Side-chain changes in a minibinder against SarZ

The target is the HTH-type transcriptional regulator SarZ.

Target sequence: MCFAIYSTNLAYSRVYKPVLEKLGLTYPQYVTIICLWEEDNQTVKSLSEKLFLEPSTMTPMLKRLETMGYVRRERDTEDERSVRVTLTEAGRQLREKAFEYREITAKAAGLSAEEFRVLQKAIVNLRTNLLKAAGD

Starting binder sequence: SELENFNAADALDEAFNRYVFFALVALMTTDKEVLRQYRNLKSAFSKFLVAVERAESEDDLPELLRLHKRYQAALKRIVAAWIKASQ

Co-folded model of the target and the binder:
Amino acid sequence: MCFAIYSTNLAYSRVYKPVLEKLGLTYPQYVTIICLWEEDNQTVKSLSEKLFLEPSTMTPMLKRLETMGYVRRERDTEDERSVRVTLTEAGRQLREKAFEYREITAKAAGLSAEEFRVLQKAIVNLRTNLLKAAGD
Amino acid sequence: SELENFNAADALDEAFNRYVFFALVALMTTDKEVLRQYRNLKSAFSKFLVAVERAESEDDLPELLRLHKRYQAALKRIVAAWIKASQ
Repeated sequence: MCFAIYSTNLAYSRVYKPVLEKLGLTYPQYVTIICLWEEDNQTVKSLSEKLFLEPSTMTPMLKRLETMGYVRRERDTEDERSVRVTLTEAGRQLREKAFEYREITAKAAGLSAEEFRVLQKAIVNLRTNLLKAAGD
Repeated sequence: SELENFNAADALDEAFNRYVFFALVALMTTDKEVLRQYRNLKSAFSKFLVAVERAESEDDLPELLRLHKRYQAALKRIVAAWIKASQ
């Protein structure tokens, strides 16, 4: 299972390269946007934990995404040392572009769109269970 | 030359994939050497990521290549530690 997941992720990134080029994003930038599509209005700390990085490492990337017009960074009204990150309308609309590329990835996997959706749900469930078991 | 063939965005994307794998390994291991090398890998990756995000022109490419090579060295060390821990 462990090697299968690792090698699948490497193969998947090769298929995704044309998608990232069309979106104009690096892979870490894209993953950051995905995190915000799942849950908007997160702190920099929350996002950094999901990417396994420190907040200080995240900040230059988030500034770049803000310059690109996809996110806004604002001080948290409840904690002035904390910064919250929200999607702009352009950042939300990137989801529409990413959705049109879902068929490309399903075709590369040799699956129908329905089969791919079932597999994705299984992978998300596995991730949830493994993180719970690790105490996250 | 190596510099002429260096694509920093592609290198960052590949580096991120491998970094995340070892972040997951580090969550699941108690091996002290793997954990020590994970900290080195995280530091090297973070410096490379920050430099890529701050880069403004092709004048930055030599520094990006240098940081990527440091990351690759850190990657080799954690791979070796991980293989040894798995025996």

Nothing here is measured: every structure and outcome comes from a computational prediction.

Trial 1. The binder receives p.Asp13Thr, p.Phe16Gln and p.Arg18Tyr in helix 1. Asp13 hydrogen-bonds to the backbone of target Tyr27, Phe16 sits against target Tyr27, Pro28, Val31 and Leu51, and Arg18 grazes target Tyr6. Introduced together, these changes are a large setback for predicted binding, so the starting sequence remains the working design. The variant cannot be placed reliably on the target. Putting polar glutamine on a hydrophobic patch is one plausible cause.

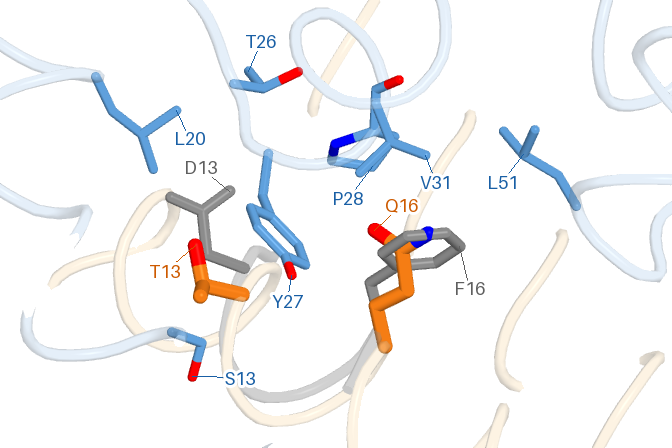
Changes p.Phe16Gln and p.Asp13Thr, with old side chains gray, new ones orange, and target residues including Tyr27, Pro28, Val31 and Leu51 blue. Here and below, any dashes link polar atoms that lie close in one sampled model; only those that persist from model to model count as bonds in the text.

Trial 2. The single change p.Asp13Asn replaces an aspartate that touches target Thr26 and Tyr27. This variant is predicted to engage the target more strongly and becomes the working design. Asn13 keeps the packing and backbone hydrogen bond with target Tyr27, although binder Asn17 loses contact with that tyrosine. A neutral amide probably costs less to withdraw from water than a charged carboxylate.

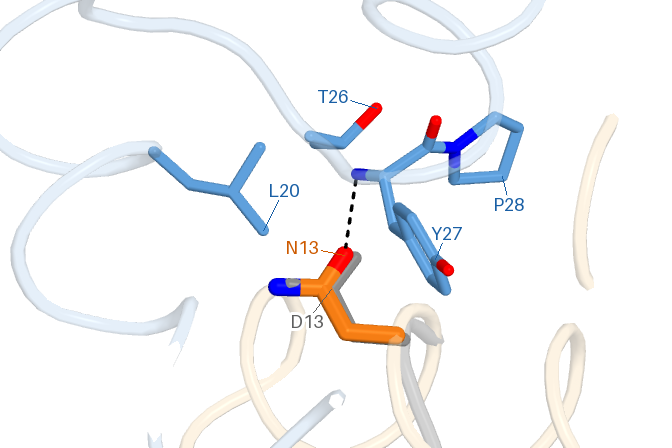
Change p.Asp13Asn beside target Leu20, Thr26, Tyr27 and Pro28.

Trial 3. Here p.Asp10Glu in helix 1 joins p.Lys42His and p.Leu49Ile in helix 2. Asp10 and Lys42 form salt bridges with target Lys17 and Glu54, respectively, and Leu49 touches target Pro28 and Thr57. Following these changes, the binder is expected to bind less tightly, and none is kept. Glu10 preserves its salt bridge, but His42 does not, and target Thr57 loses both its contact with binder position 49 and its hydrogen bond to binder Ser46. A loosened helix 2 may explain the decline.

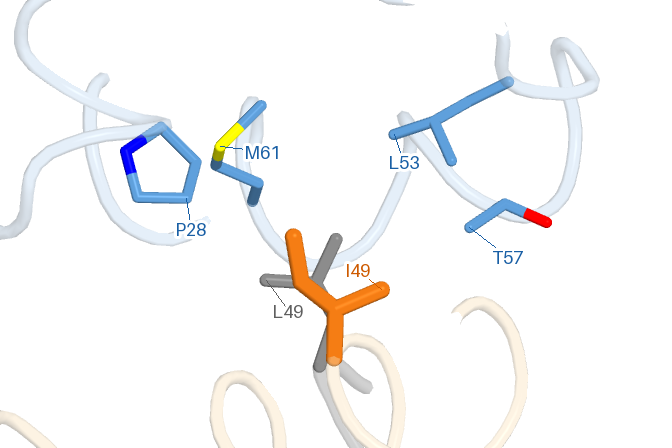
Change p.Leu49Ile among target Pro28, Leu53, Thr57 and Met61.

Trial 4. The changes are p.Tyr19Gln and p.Lys42Ile. Tyr19, in helix 1, lies against target Phe52 and Leu53 and hydrogen-bonds to the Phe52 backbone, while Lys42 meets Leu53 and Glu54 in the same target loop. In this binder, the pair is a severe setback for modelled binding and is dropped. No dependable complex emerges. Removing a ring and a salt bridge together may leave that loop poorly held.

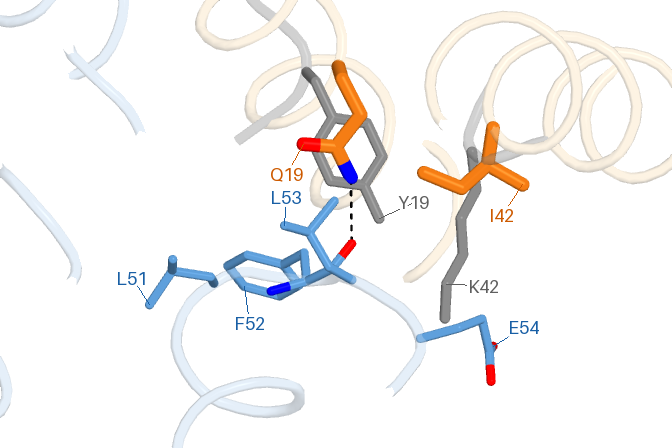
Changes p.Tyr19Gln and p.Lys42Ile at target Leu51, Phe52, Leu53 and Glu54.

Trial 5. Early in helix 1, p.Asp10Trp replaces the charge partner of target Lys17, and p.Leu12Phe replaces a leucine resting on target Thr26 and Pro28. The variant is predicted to engage the target far less strongly than the working design, which stays. Its placement is too uncertain to show contacts, but the lost charge or the aromatic bulk could be responsible.

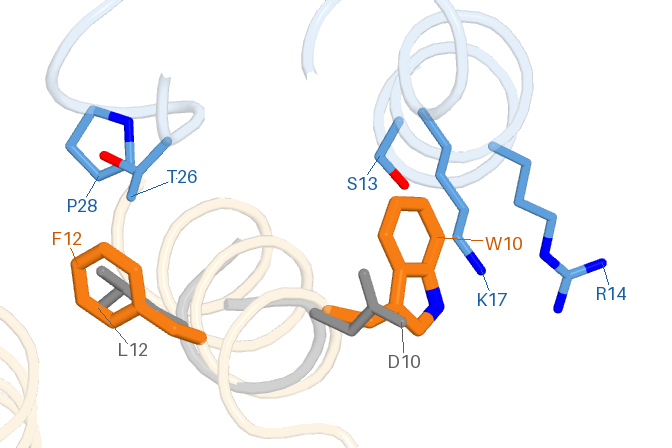
Changes p.Asp10Trp and p.Leu12Phe near target Lys17, Thr26 and Pro28.

Trial 6. This trial combines p.Ala23Ile, p.Leu24Trp and p.Tyr38Ile. Ala23 and Leu24 in helix 1 contact target Phe52, which Tyr38 brushes from helix 2. After these changes, the binder is expected to hold less tightly, so they are discarded. Ile23 still meets target Phe52, but Trp24 lies against target Arg127 and Leu130 instead, and Ile38 has no lasting contact. Binder Val20 also leaves Phe52, suggesting that larger side chains disturb the fit around this ring.

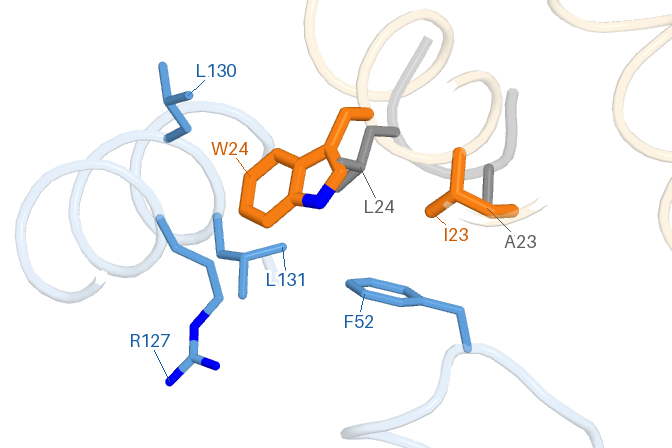
Changes p.Leu24Trp and p.Ala23Ile with target Phe52, Arg127, Leu130 and Leu131.

Trial 7. The binder takes p.Arg18Tyr, p.Lys42Thr and p.Arg54Leu. In the working design, Arg18 touches target Leu10, Lys42 pairs with target Glu54, and Arg54, ending helix 2, leans on target Pro60. Together, the changes set predicted binding back and are not kept. Tyr18 meets target Tyr6, Thr42 has no stable partner, and Leu54 only skims target Pro60. The missing salt bridge and thinner packing may both contribute.

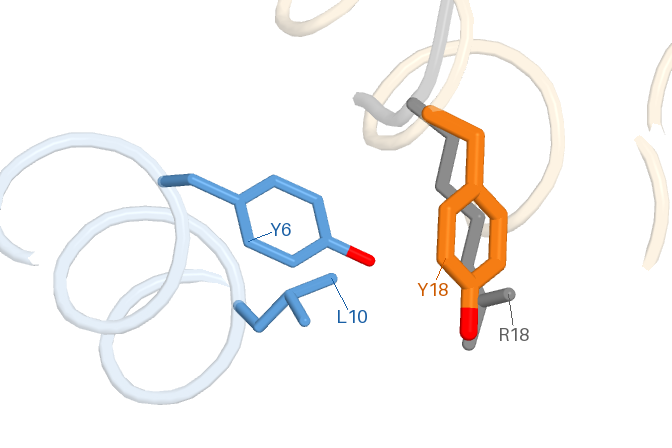
Change p.Arg18Tyr beside target Tyr6 and Leu10.

Trial 8. Helix 1 receives p.Asn13Phe, p.Arg18Asp and p.Tyr19Val. Asn13 and Tyr19 hydrogen-bond to the target backbone at Tyr27 and Phe52, respectively, and Arg18 contacts target Leu10. This variant is computed to engage the target much more weakly and is set aside. It has no trustworthy docked arrangement. Neither phenylalanine nor valine can form side-chain hydrogen bonds, which may be part of the cost.

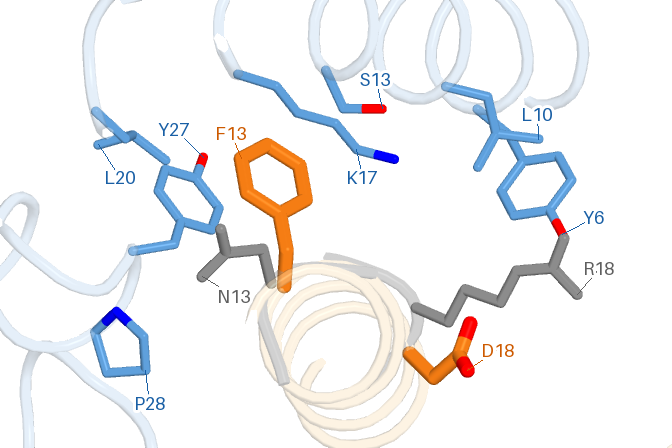
Changes p.Asn13Phe and p.Arg18Asp near target Tyr6, Leu10 and Tyr27.

Trial 9. The changes are p.Asn17Ala, p.Tyr19Phe and p.Lys42His. Asn17, in helix 1, hydrogen-bonds to target Asn9, while Tyr19 and Lys42 hold the target loop from Phe52 to Glu54. Following them, the binder is expected to bind about as tightly as the working design, which is retained. Ala17 bonds to target Asn9 through its own backbone, Phe19 preserves the ring packing, and His42 now hydrogen-bonds to the backbone of target Phe52. The tyrosine hydroxyl seems dispensable here, perhaps because histidine takes over its role.

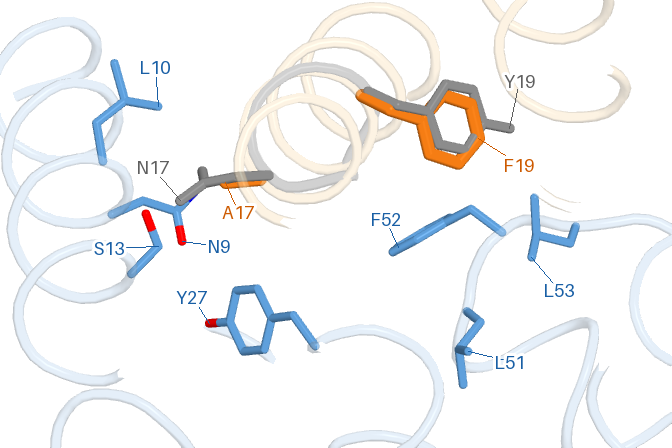
Changes p.Asn17Ala and p.Tyr19Phe with target Asn9, Phe52 and Leu53.

Trial 10. This trial pairs p.Leu27Lys in helix 1 with p.Val52Tyr in helix 2. Leu27 scarcely reaches target Leu131 and Ala134, and Val52 has no consistent target contact. Introduced into this binder, the pair improves predicted binding and enters the working design. Lys27 lies against target Phe52 and Tyr52 reaches target Thr26, while binder Leu49 eases off target Pro28 and Thr57. Longer side chains plausibly bridge gaps, though either change could carry the gain.

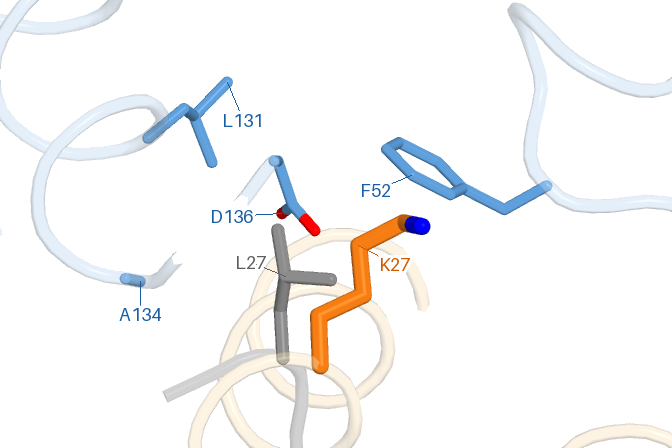
Change p.Leu27Lys among target Phe52, Leu131, Ala134 and Asp136.

Trial 11. Here p.Asn13Met replaces the amide bonded to the backbone of target Tyr27, and p.Val50Trp replaces a helix 2 valine on target Thr57 and Pro60. The variant is predicted to engage the target far less strongly and is rejected. Met13 touches target Ser13 and Tyr27 without the hydrogen bond. Trp50 keeps only target Pro60, and binder Ser46 loses its bond to target Thr57. The added bulk apparently cannot replace those polar contacts.

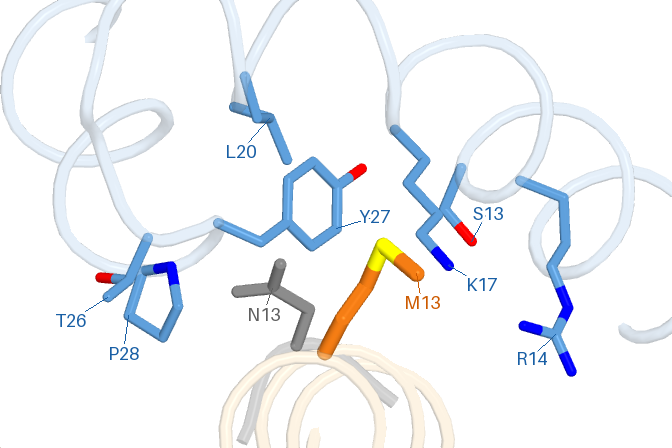
Change p.Asn13Met near target Ser13, Thr26, Tyr27 and Pro28.

Trial 12. The binder receives p.Leu24Met, p.Leu49Phe and p.Glu53Ile. Leu24 contacts target Phe52, and Leu49 only grazes the target. Glu53, in helix 2, rests on target Pro60 and Met61 and hydrogen-bonds to target Gln29 and, through its backbone, target Arg64. With these changes, the binder is expected to bind much less tightly, and none carries forward. Met24 adds target Arg127 and Leu131, and Phe49 presses on target Pro28, Leu53, Thr57 and Met61, but Ile53 loses both hydrogen bonds. Crowding by the ring, or isoleucine's branching near the backbone, may unseat helix 2.

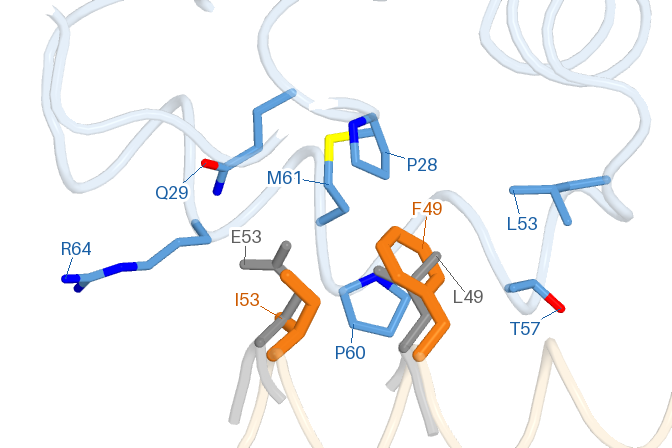
Changes p.Glu53Ile and p.Leu49Phe with target Pro28, Gln29, Met61 and Arg64.

Trial 13. The changes are p.Tyr19Pro, p.Ala23Ser and p.Tyr52Phe. Tyr19 and Ala23 both contact target Phe52, and binder Tyr52 touches target Thr26. In this binder, they are a major setback for computed binding and are dropped. The new phenylalanine still meets target Thr26, but Pro19 loses hold of the target and Ser23 hardly reaches it. Proline is the likeliest cause, since it removes the aromatic ring and tends to distort helices.

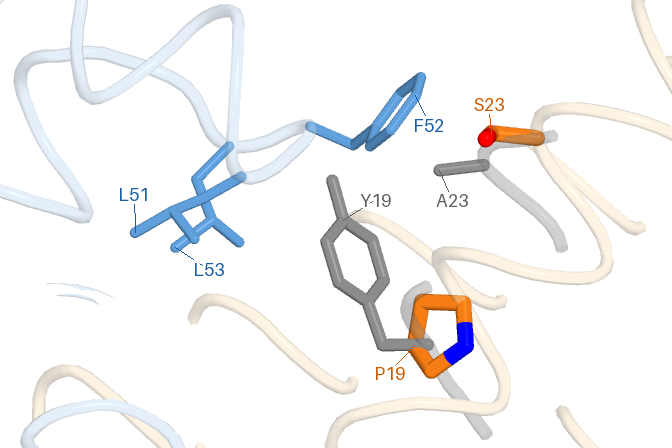
Changes p.Tyr19Pro and p.Ala23Ser beside target Leu51, Phe52 and Leu53.

Trial 14. Here p.Asn17Ser and p.Glu53Met replace side chains that hydrogen-bond to target Asn9 and Gln29, respectively. The variant is predicted to engage the target about as strongly as the working design, which stands. Ser17 still bonds to target Asn9. Met53 lies along target Gln29, Pro60, Met61 and Arg64 and keeps its backbone bond to the arginine. Packing by a flexible, unbranched chain may offset the lost glutamate hydrogen bond.

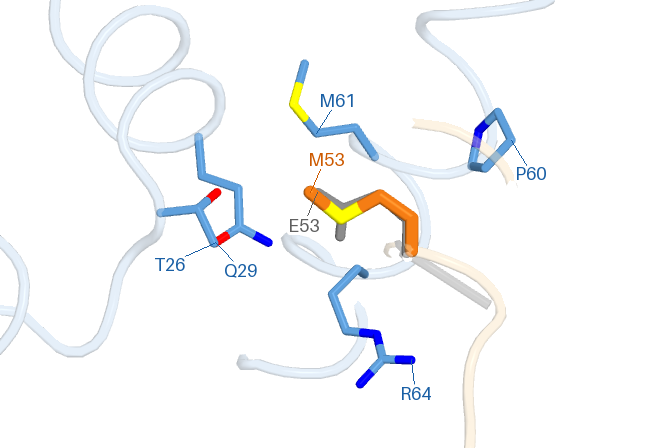
Change p.Glu53Met among target Gln29, Pro60, Met61 and Arg64.

Trial 15. This trial combines p.Arg18Gln, p.Phe21Leu and p.Leu75His. In helix 1, Arg18 touches target Leu10 and Phe21 touches target Tyr6, while Leu75 in helix 3 has no regular target contact. Following these changes, the binder is expected to bind more tightly, and all three join the working design. Leu21 settles on target Ile5, and binder Lys27 gains target Ala134, but neither Gln18 nor His75 holds a target contact. Leucine may fit this target helix better, although the contacts do not clearly explain the gain.

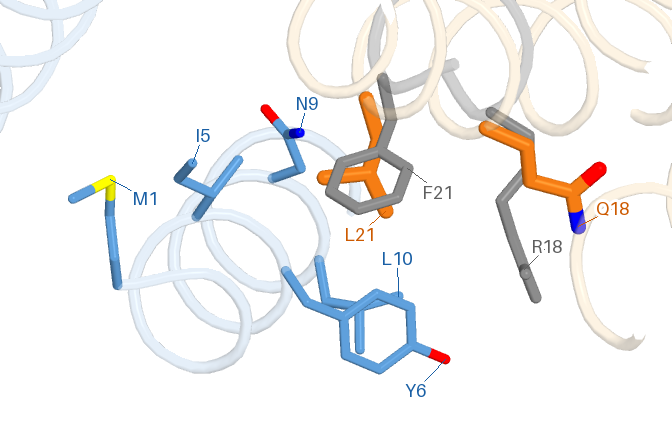
Changes p.Phe21Leu and p.Arg18Gln near target Ile5, Tyr6 and Leu10.

Trial 16. The binder takes p.Leu12Asp and p.Arg54Pro. Leu12 covers target Thr26 and Pro28, and Arg54 rests on target Pro60. Introduced together, they are a large setback for predicted binding and are not kept. Asp12 hydrogen-bonds to target Thr26 and still touches target Pro28, but Pro54 loses contact, and the backbone bond from binder Glu53 to target Arg64 disappears. Burying a charge and distorting the end of helix 2 are both plausible costs.

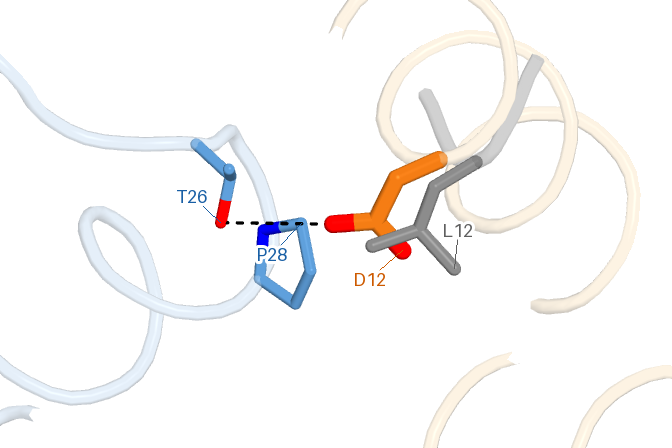
Change p.Leu12Asp beside target Thr26 and Pro28.

The best design in the series comes from trial 15 and carries p.Asp13Asn, p.Arg18Gln, p.Phe21Leu, p.Leu27Lys, p.Val52Tyr and p.Leu75His. Its interface is modelled with confidence, and its predicted binding is far better than that of the starting binder.

Final binder sequence: SELENFNAADALNEAFNQYVLFALVAKMTTDKEVLRQYRNLKSAFSKFLVAYERAESEDDLPELLRLHKRYQAAHKRIVAAWIKASQ

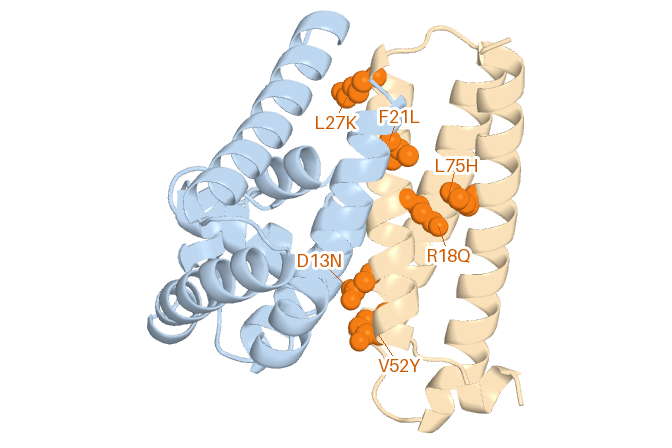
The whole final complex, with the target pale blue, the binder pale orange, and side chains that differ from the start as orange spheres.

Against SarZ, the predictions favor a helix 1 that combines close hydrophobic packing with hydrogen bonds to the target backbone. The clearest preference is neutral asparagine at binder position 13, bonded to target Tyr27; the rest is inferred from grouped changes. Binder Leu12 and Phe16 cover the patch around target Pro28. An aromatic ring at binder position 19 and modest aliphatic side chains at 20, 23 and 24 surround target Phe52, while binder Leu21 meets target Ile5.

On helix 2, the predictions favor valine at 50 against target Thr57 and Pro60, tyrosine at 52 reaching target Thr26, and glutamate or methionine at 53. In the best design, binder Asp10, Lys27 and Lys42 form salt bridges with target Lys17, Asp136 and Glu54, respectively. Binder position 17 appears to tolerate smaller residues.

The predictions disfavor combinations that put proline in these helices, remove the ring at binder position 16 or 19, place a charge at 12, or add bulky aromatics at 10, 12, 13, 24, 49 or 50.